A leucine near the end of a helix, with acidic and basic side chains on either side, marked the site on this IMPACT family protein from Peptoniphilus. Neighbouring strands added a hydrophobic patch and more charges. The binder was an antibody Fv, and numbering here runs sequentially along each chain. All structures and outcomes were computed, so every binding effect is a prediction and none a measurement.

Target sequence: MYNSILKNGKAEIEIKKSIFIGRAFFVKSEDEALEILKNIKELERSATHNCHAYIIGEDGLTQRYSDDGEPSGTAGIPMLEVLKKEEMKNVLVIVTRYF

Starting heavy and light chains: VH: EVQLVESGGGLVQPGGSLRLSCAASGFDDDFPLSNWVRQAPGKGLEWVANIFRSGSITYYVDSVRGRFTISRDNAKNSLYLQMNSLRAEDTAVYYCAREAPPKGGPPSLSLLYWGQGTLVTVSS VL: DIQMTQSPSTLSASVGDRVTITCRASQSLFRDLAWYQQKPRKAPKLLIYKASNLQSGVPSRFSGSGSGTEFTLTISSLQPDDFATYYCQQTVSFPYTFGGGTKVEIK

Co-folded model of the target and the binder:
Amino acid sequence: MYNSILKNGKAEIEIKKSIFIGRAFFVKSEDEALEILKNIKELERSATHNCHAYIIGEDGLTQRYSDDGEPSGTAGIPMLEVLKKEEMKNVLVIVTRYF
Amino acid sequence: EVQLVESGGGLVQPGGSLRLSCAASGFDDDFPLSNWVRQAPGKGLEWVANIFRSGSITYYVDSVRGRFTISRDNAKNSLYLQMNSLRAEDTAVYYCAREAPPKGGPPSLSLLYWGQGTLVTVSS
Amino acid sequence: DIQMTQSPSTLSASVGDRVTITCRASQSLFRDLAWYQQKPRKAPKLLIYKASNLQSGVPSRFSGSGSGTEFTLTISSLQPDDFATYYCQQTVSFPYTFGGGTKVEIK
């Protein structure tokens, strides 16, 4: 048994003049996650970073993250840790940052 | 000059099919999204579907999911809407529309460019 | 889906009046809201993006405000060219829903 999301979501916040946009997507496969990520990177092509994390499969064995140019371990790992703590599967999260 | 031109509307019986086309010209930016929006006579605007540049990621309003298919041909700078199993409530003017390209900062996703629309009438 | 409730549905006003149109969302949009103007048999025209930014070429008597779940479009001094129907649209999540429209009529 695992948790996932019912609807794709988006949220935006501003912290110290940086704009952060978070998105969450239900994904059935790694290929789907990577294709969505590619499209979001094109949409947000002016952003400084588009960091991501995903967990796919009921077993959760397919896990990936990227800091996308943020300092190592500062974005993708925290995002992945949230997904793991909430026992989320078949979810891609993307955090876009504008400087 | 930036221009979007829809075609393919017409009169069709319930259960029938139509294919709408939207030809784009004058765009220097390859913004990744393209949209269909419709308006039933005397009614408000309804977003119908969009498609990313890759052509593999699409979204639809629930009322058309499974019946309508959005597609694009990037080489021809064209957008399509295949409409199957048409119903009376699908009667509307159909517009293609595109967002403004981002100019730094997050894209607005607001629809800046619109075609003139093409009328689809679904009636016995 | 995000429900967009626009009010009033019809508004009668005179040239020179200050006109305010309200759009409410069923969940927070932050600032991801657009306003459009539409005249009969014409395509919509973008007026305001990201809640408060005036699109190039739009007269400065138009302004937008709000964030979260409540937004307003204001016309500071209504002109003859402004008699039209106005729509809001959320751009947070698909489907990108529109409000029901506000028809601004001459009194």

At the start, heavy CDR-H2 lay along the target helix from Glu35 to Glu42, CDR-H1 and CDR-H3 met at target Leu43, and the light chain faced target Lys10 and Glu12. Each round applied swaps to the reference, meaning the best design so far.

Round 1 swapped heavy Pro107 to Met in CDR-H3, where the proline rested against target Leu43 and Glu44. The modelled complex was likely no tighter or looser than with the reference. Methionine kept the Leu43 contact and made a backbone hydrogen bond to Glu44, apparently an even trade, and the reference stayed.

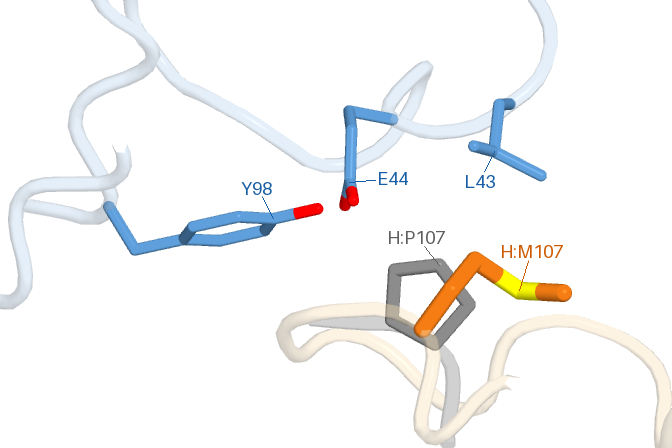
Heavy Pro107 to Met beside target Leu43, Glu44 and Tyr98, with the old side chain gray, the new one orange and target residues blue. Dashes in these pictures mark polar contacts in a single prediction; the text goes by what most predictions agree on, which may be fewer bonds.

Round 2 changed CDR-H1, taking heavy Asp30 to Asn and Leu33 to Trp. The originals only grazed target Arg45 and Leu43, respectively. This binder was expected to bind far less avidly than the reference and was dropped. It could not be placed reliably, so lost charge and added bulk both remained possible causes.

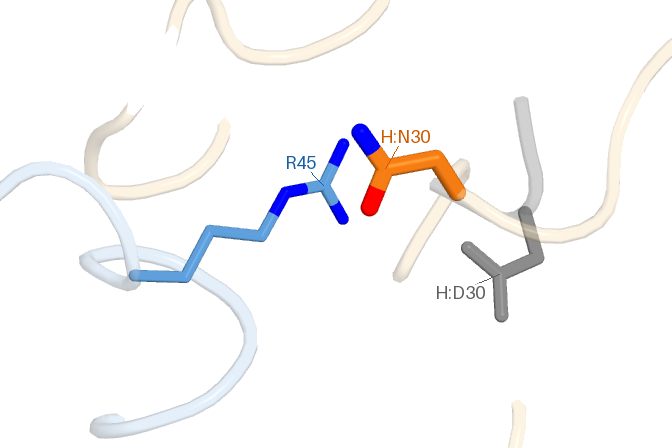
Heavy Asp30 to Asn near target Arg45, with the variant laid onto the earlier design's pose.

Round 3 swapped heavy Pro106 to Asn. This CDR-H3 proline sat on target Ile19, Ile21 and Tyr98. The swap made a much poorer predicted binder, with no dependable pose, and was discarded. A polar amide probably suited that hydrophobic patch badly, and the loop may also have needed proline's rigidity.

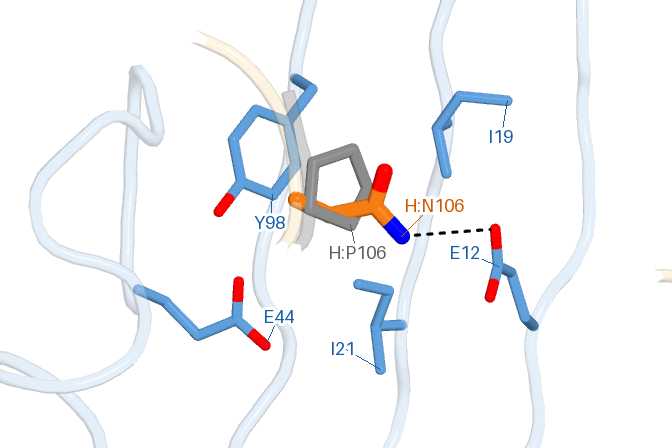
Heavy Pro106 to Asn near target Ile19, Ile21 and Tyr98.

Round 4 took heavy Pro32 to Asp in CDR-H1 and heavy Pro102 to Asp in CDR-H3. The prolines lay against target Leu43 and Arg45, respectively. Predicted affinity fell relative to the reference, which was retained. The pose was uncertain, but a carboxylate beside leucine, or more flexible loops, could explain the loss.

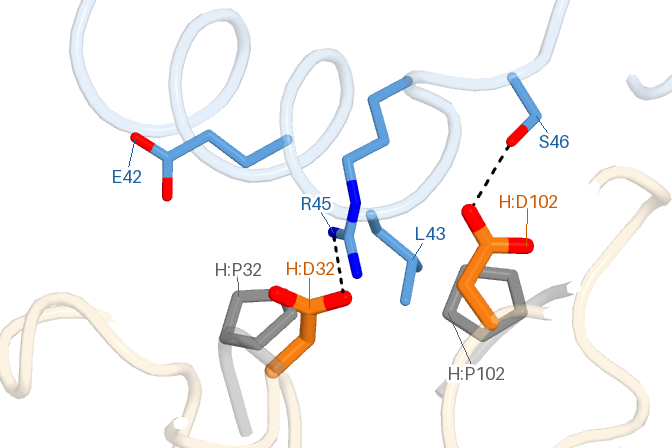
Heavy Pro32 to Asp and Pro102 to Asp near target Glu42, Leu43 and Arg45.

Round 5 combined heavy Ser54 to Arg in CDR-H2 with light Val92 to Trp in CDR-L3. The serine hydrogen-bonded to target Glu35, and the valine touched target Lys10. In predicted binding the pair was an improvement, and it became the reference. Arginine formed a salt bridge with Glu35 and lay along target Lys38 and Asn39, despite the lysine's like charge. Tryptophan spread over target Lys10, Ala11 and Glu12, with a backbone hydrogen bond to Lys10. The larger side chains plausibly covered more surface, though a bridge from light Asp1 to target Lys7 was lost.

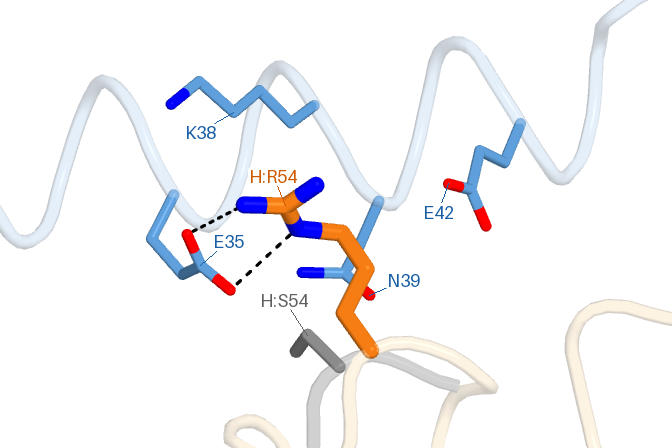
Heavy Ser54 to Arg beside target Glu35, Lys38 and Asn39.

Round 6 took heavy Phe52 to Leu, Ser56 to His and Gly104 to Met, plus light Trp92 to Glu. Phe52 contacted target Asn39 and Leu43, Ser56 hydrogen-bonded to target Glu35, Gly104 skimmed target Ser46 and Tyr98, and Trp92 covered target Lys10 to Glu12. Computed binding deteriorated sharply, and the set was rejected. With no trustworthy pose, losing aromatic surface and putting an acid near Glu12 were only candidate explanations.

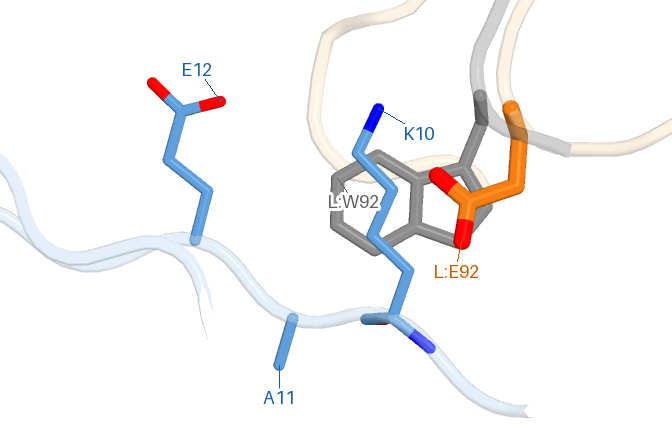
Light Trp92 to Glu near target Lys10, Ala11 and Glu12.

Round 7 swapped heavy Arg54 to Ser alone, at the position that bridged to target Glu35 and lay along Lys38 and Asn39. The modelled complex was likely looser than with the reference, so arginine stayed. Serine held no lasting contact. This isolated a contribution from Arg54, probably through its reach and charge.

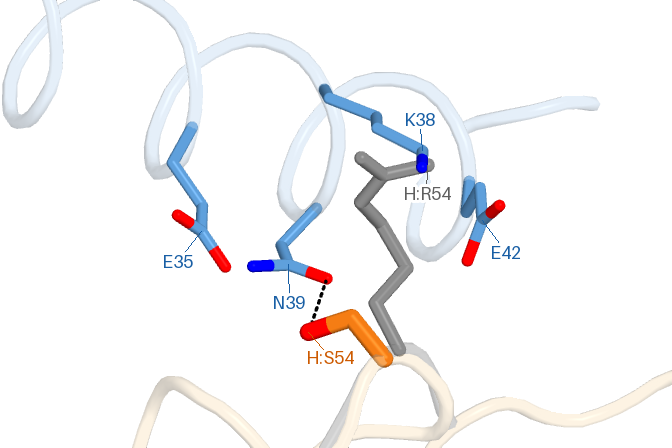
Heavy Arg54 to Ser beside target Glu35, Lys38 and Asn39.

Round 8 took heavy Arg53 to Lys and Arg54 to Ser, with light Asp32 to Ser and Trp92 to Val. Arg53 then only brushed target Glu42, and Arg54 bridged to target Glu35. Asp32, in CDR-L1, paired with target Lys10, which Trp92 also covered. The variant was expected to bind far less avidly and was set aside. No pose was convincing, perhaps because both chains gave up contacts at once.

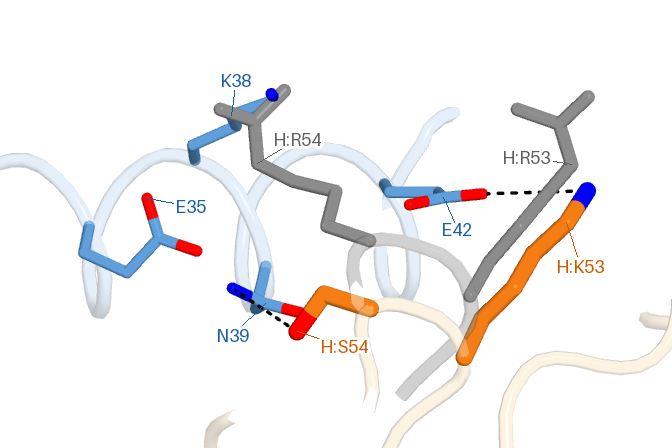
Heavy Arg54 to Ser and Arg53 to Lys near target Glu35, Lys38, Asn39 and Glu42.

Round 9 paired heavy Phe31 to Tyr with heavy Phe52 to Leu. The first, in CDR-H1, hardly reached target Arg45, while the second, in CDR-H2, pressed on target Asn39 and Leu43. The pair made a much poorer predicted binder, without a reliable pose, and was dropped. Leucine may have covered the helix less well than a ring, but the new tyrosine could not be cleared of blame.

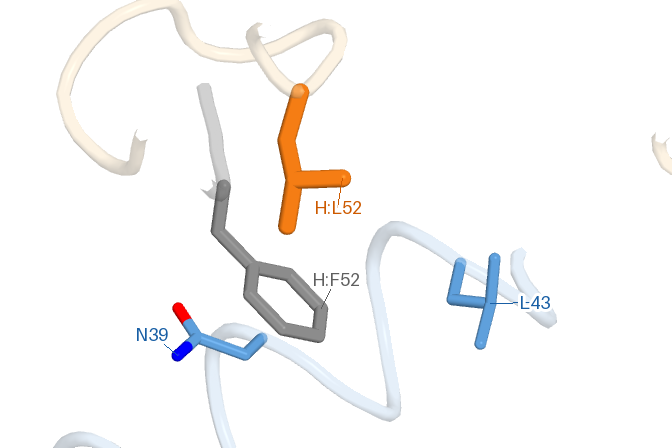
Heavy Phe52 to Leu near target Asn39 and Leu43.

Round 10 took heavy Pro32 to His, Phe52 to Leu and Arg54 to Gln, plus light Thr91 to Asp. Pro32 and Phe52 shared target Leu43, Arg54 held target Glu35, and Thr91 in CDR-L3 grazed target Lys10. The prediction was a large loss in affinity, leaving the reference in place. The pose was unresolved, though disturbing several helix contacts together was a plausible cause.

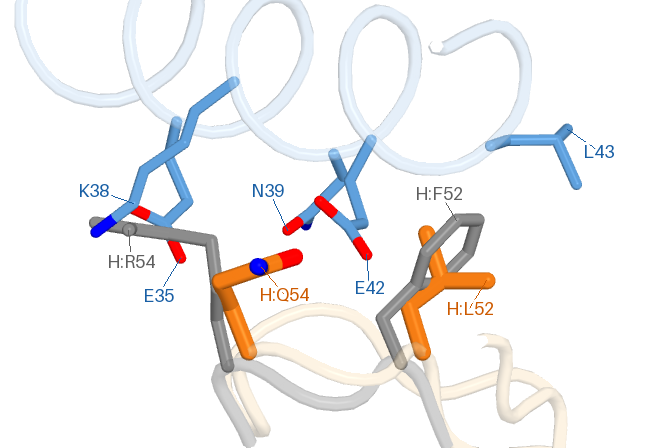
Heavy Arg54 to Gln and Phe52 to Leu near target Glu35, Asn39 and Leu43.

Round 11 took heavy Pro32 to Val, Leu33 to Tyr and Arg54 to Leu, plus light Phe30 to His in CDR-L1. Pro32 touched target Glu42 and Leu43, Leu33 touched Leu43, Arg54 bridged to target Glu35, and Phe30 rested on target Glu12. In predicted binding this was a step backward, and it was not kept. Valine and tyrosine still met Leu43, and histidine still met Glu12. Leucine contacted Glu42 instead of Glu35, making the missing salt bridge a reasonable suspect.

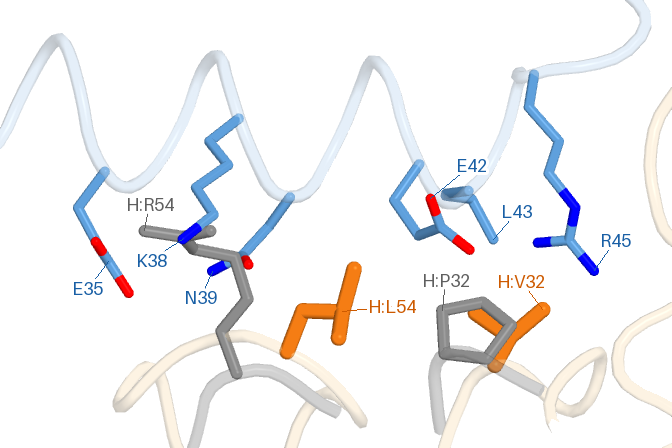
Heavy Arg54 to Leu and Pro32 to Val beside target Glu35, Glu42 and Leu43.

Round 12 swapped light Asp32 to Tyr. The aspartate formed a salt bridge with target Lys10 but sat close to the like charge of target Glu12. Computed binding improved, and this became the reference. Tyrosine lay against Glu12 and hydrogen-bonded to it, while heavy Phe31 gained contact with target Leu43. Replacing repulsion with a hydrogen bond seemed to outweigh the lost bridge in this setting.

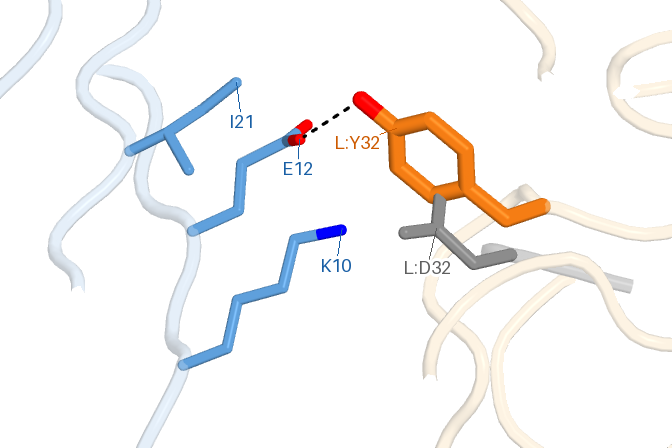
Light Asp32 to Tyr beside target Lys10 and Glu12.

Round 13 took heavy Arg53 to Lys, Ile57 to Leu and Pro101 to Arg, plus light Pro95 to Leu. In CDR-H2, Arg53 then bridged to target Glu42 and Ile57 touched target Ile36 and Asn39. Pro101 in CDR-H3 skimmed target Arg45, and Pro95 in CDR-L3 had no stable contact. The modelled complex was likely tighter, and all four swaps entered the reference. Lys53 kept the bridge and leaned on Glu42, Leu57 retained only Asn39, and Leu95 stayed clear of the target. Arg101 hydrogen-bonded to the backbone of target Leu43 and lay against Arg45, despite their like charges. Heavy Tyr59 gained a hydrogen bond to target Asn8, and light Phe94 reached target Arg23 and Ile40. The broader interface may explain the gain, but no single swap could be credited.

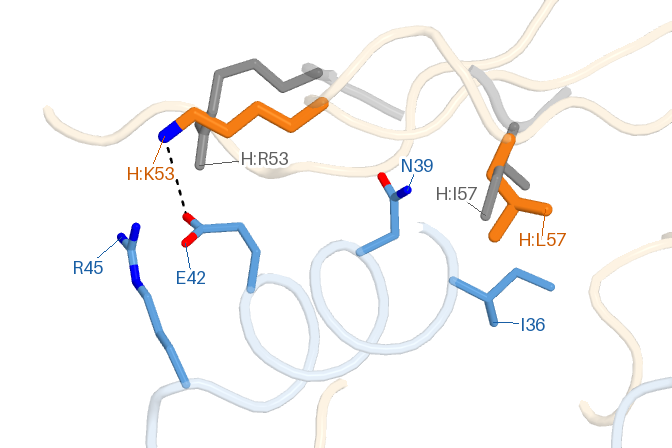
Heavy Arg53 to Lys and Ile57 to Leu beside target Ile36, Asn39, Glu42 and Arg45.

Round 14 took heavy Phe52 to Met, Pro107 to Met and Leu109 to Val, plus light Gln27 to Trp. Phe52 touched target Asn39 and Leu43, Pro107 sat on Leu43, Leu109 grazed it, and Gln27 in CDR-L1 grazed target Lys7. This binder was expected to bind less avidly and was dropped. Met107 behaved as in round 1, while Val109 and Trp27 held no contact. Met52 and heavy Pro32 both lost Leu43, so thinner cover there may have mattered.

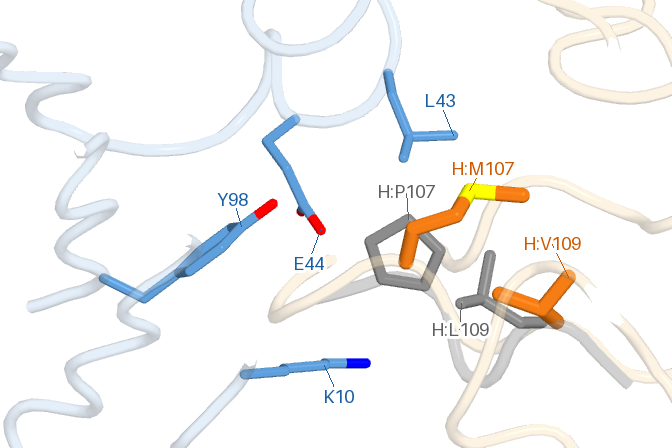
Heavy Pro107 to Met and Leu109 to Val near target Leu43 and Glu44.

Round 15 swapped heavy Thr58 to Ser, at a CDR-H2 position with no persistent target contact. The result was an equivalent predicted binder, and the reference stood. Serine stayed off the target too, which presumably explained the tolerance.

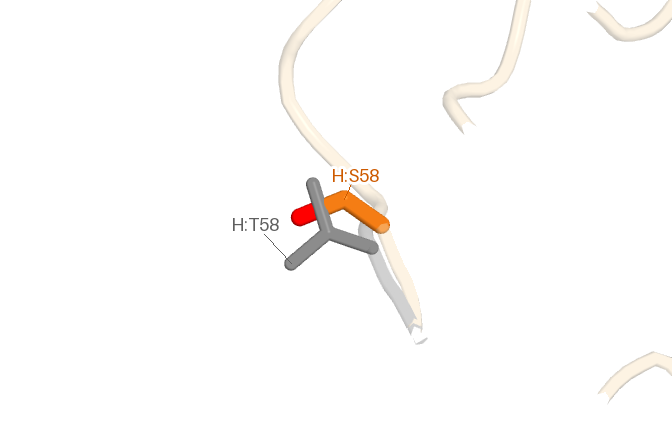
Heavy Thr58 to Ser, with no target residue close enough to draw.

Round 16 took heavy Asp29 to Gly, Arg54 to Asn, Ser56 to Tyr and Arg101 to Lys. Asp29 in CDR-H1 brushed target Arg45, Arg54 bridged to target Glu35, Ser56 hydrogen-bonded to Glu35 and Asn39, and Arg101 bonded to the target Leu43 backbone. Predicted affinity declined, and the set was rejected. Gly29 and Lys101 held no contact, Asn54 only skimmed the helix, and Tyr56 lay on target Glu32 and Glu35 without hydrogen bonds. The combined loss of polar contacts was the likely cost.

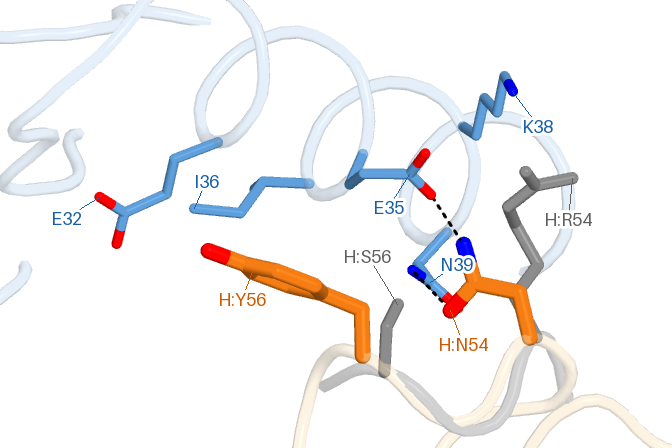
Heavy Arg54 to Asn and Ser56 to Tyr beside target Glu32, Glu35 and Asn39.

Round 17 paired heavy Asp29 to Phe with light Tyr32 to Asp. Asp29 lightly touched target Arg45, and Tyr32 hydrogen-bonded to target Glu12. In predicted binding this was neither gain nor loss, so the reference stayed. Phe29 made no stable contact, and Asp32 regained both the target Lys10 bridge and the repulsion from Glu12. A new bridge from heavy Arg101 to target Glu42 may have compensated, suggesting that tyrosine's advantage depended on context.

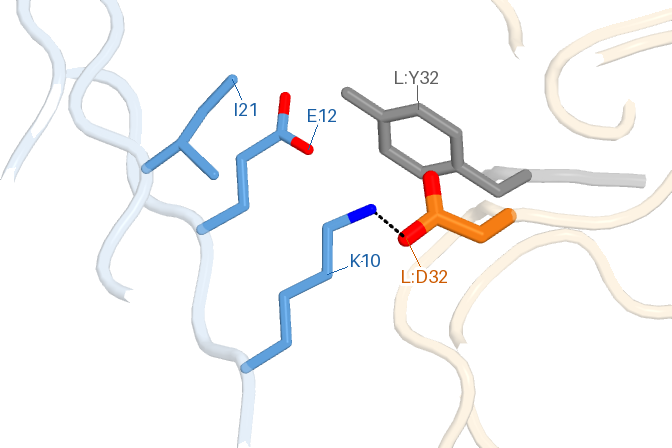
Light Tyr32 to Asp beside target Lys10 and Glu12.

Round 18 swapped light Phe30 to Met, where the ring rested on target Glu12. Computed binding held steady, and the reference was unchanged. Methionine made the same contact, so an aromatic ring appeared unnecessary there.

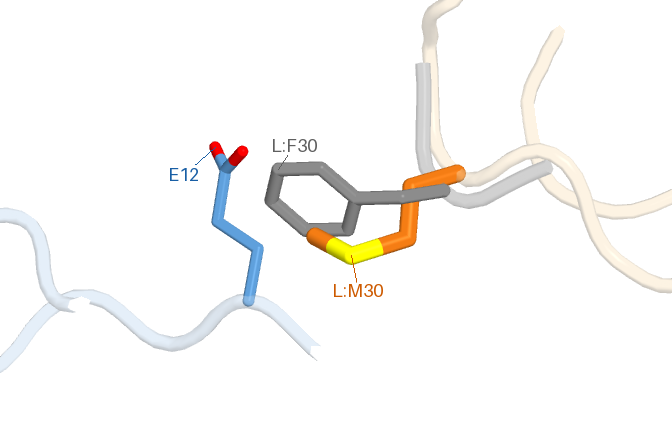
Light Phe30 to Met beside target Glu12.

The best design was that of round 13, carrying heavy Lys53, Arg54, Leu57 and Arg101 with light Tyr32, Trp92 and Leu95. It was predicted to bind far better than the start, with moderate confidence in the modelled interface.

Final heavy and light chains: VH: EVQLVESGGGLVQPGGSLRLSCAASGFDDDFPLSNWVRQAPGKGLEWVANIFKRGSLTYYVDSVRGRFTISRDNAKNSLYLQMNSLRAEDTAVYYCAREARPKGGPPSLSLLYWGQGTLVTVSS VL: DIQMTQSPSTLSASVGDRVTITCRASQSLFRYLAWYQQKPRKAPKLLIYKASNLQSGVPSRFSGSGSGTEFTLTISSLQPDDFATYYCQQTWSFLYTFGGGTKVEIK

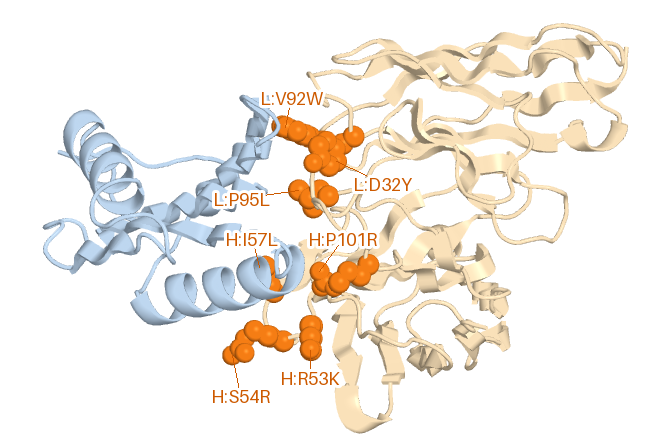
The whole final complex, with the target pale blue, the binder pale orange and side chains that differ from the start as orange spheres.

The predictions favored nonpolar cover for target Leu43, supplied by heavy Phe31, Pro32, Phe52 and Pro107 and light Phe94, along with heavy Pro106 on target Ile19, Ile21 and Tyr98. The helix's acids suited long basic side chains, most clearly heavy Arg54 at target Glu35, with heavy Lys53 at Glu42. Heavy Ser56 and Arg101 added hydrogen bonds. Along target Lys10 to Glu12, the favored design used light Trp92 and Tyr32, although neither was shown to be indispensable. Light position 30 and heavy position 107 tolerated methionine, and heavy position 58 tolerated serine.

The predictions argued against a polar replacement for heavy Pro106 and against shorter, uncharged residues at heavy position 54. Every variant that replaced heavy Phe52 or Pro32 also fared worse, though always alongside other swaps, so keeping both was the safer choice.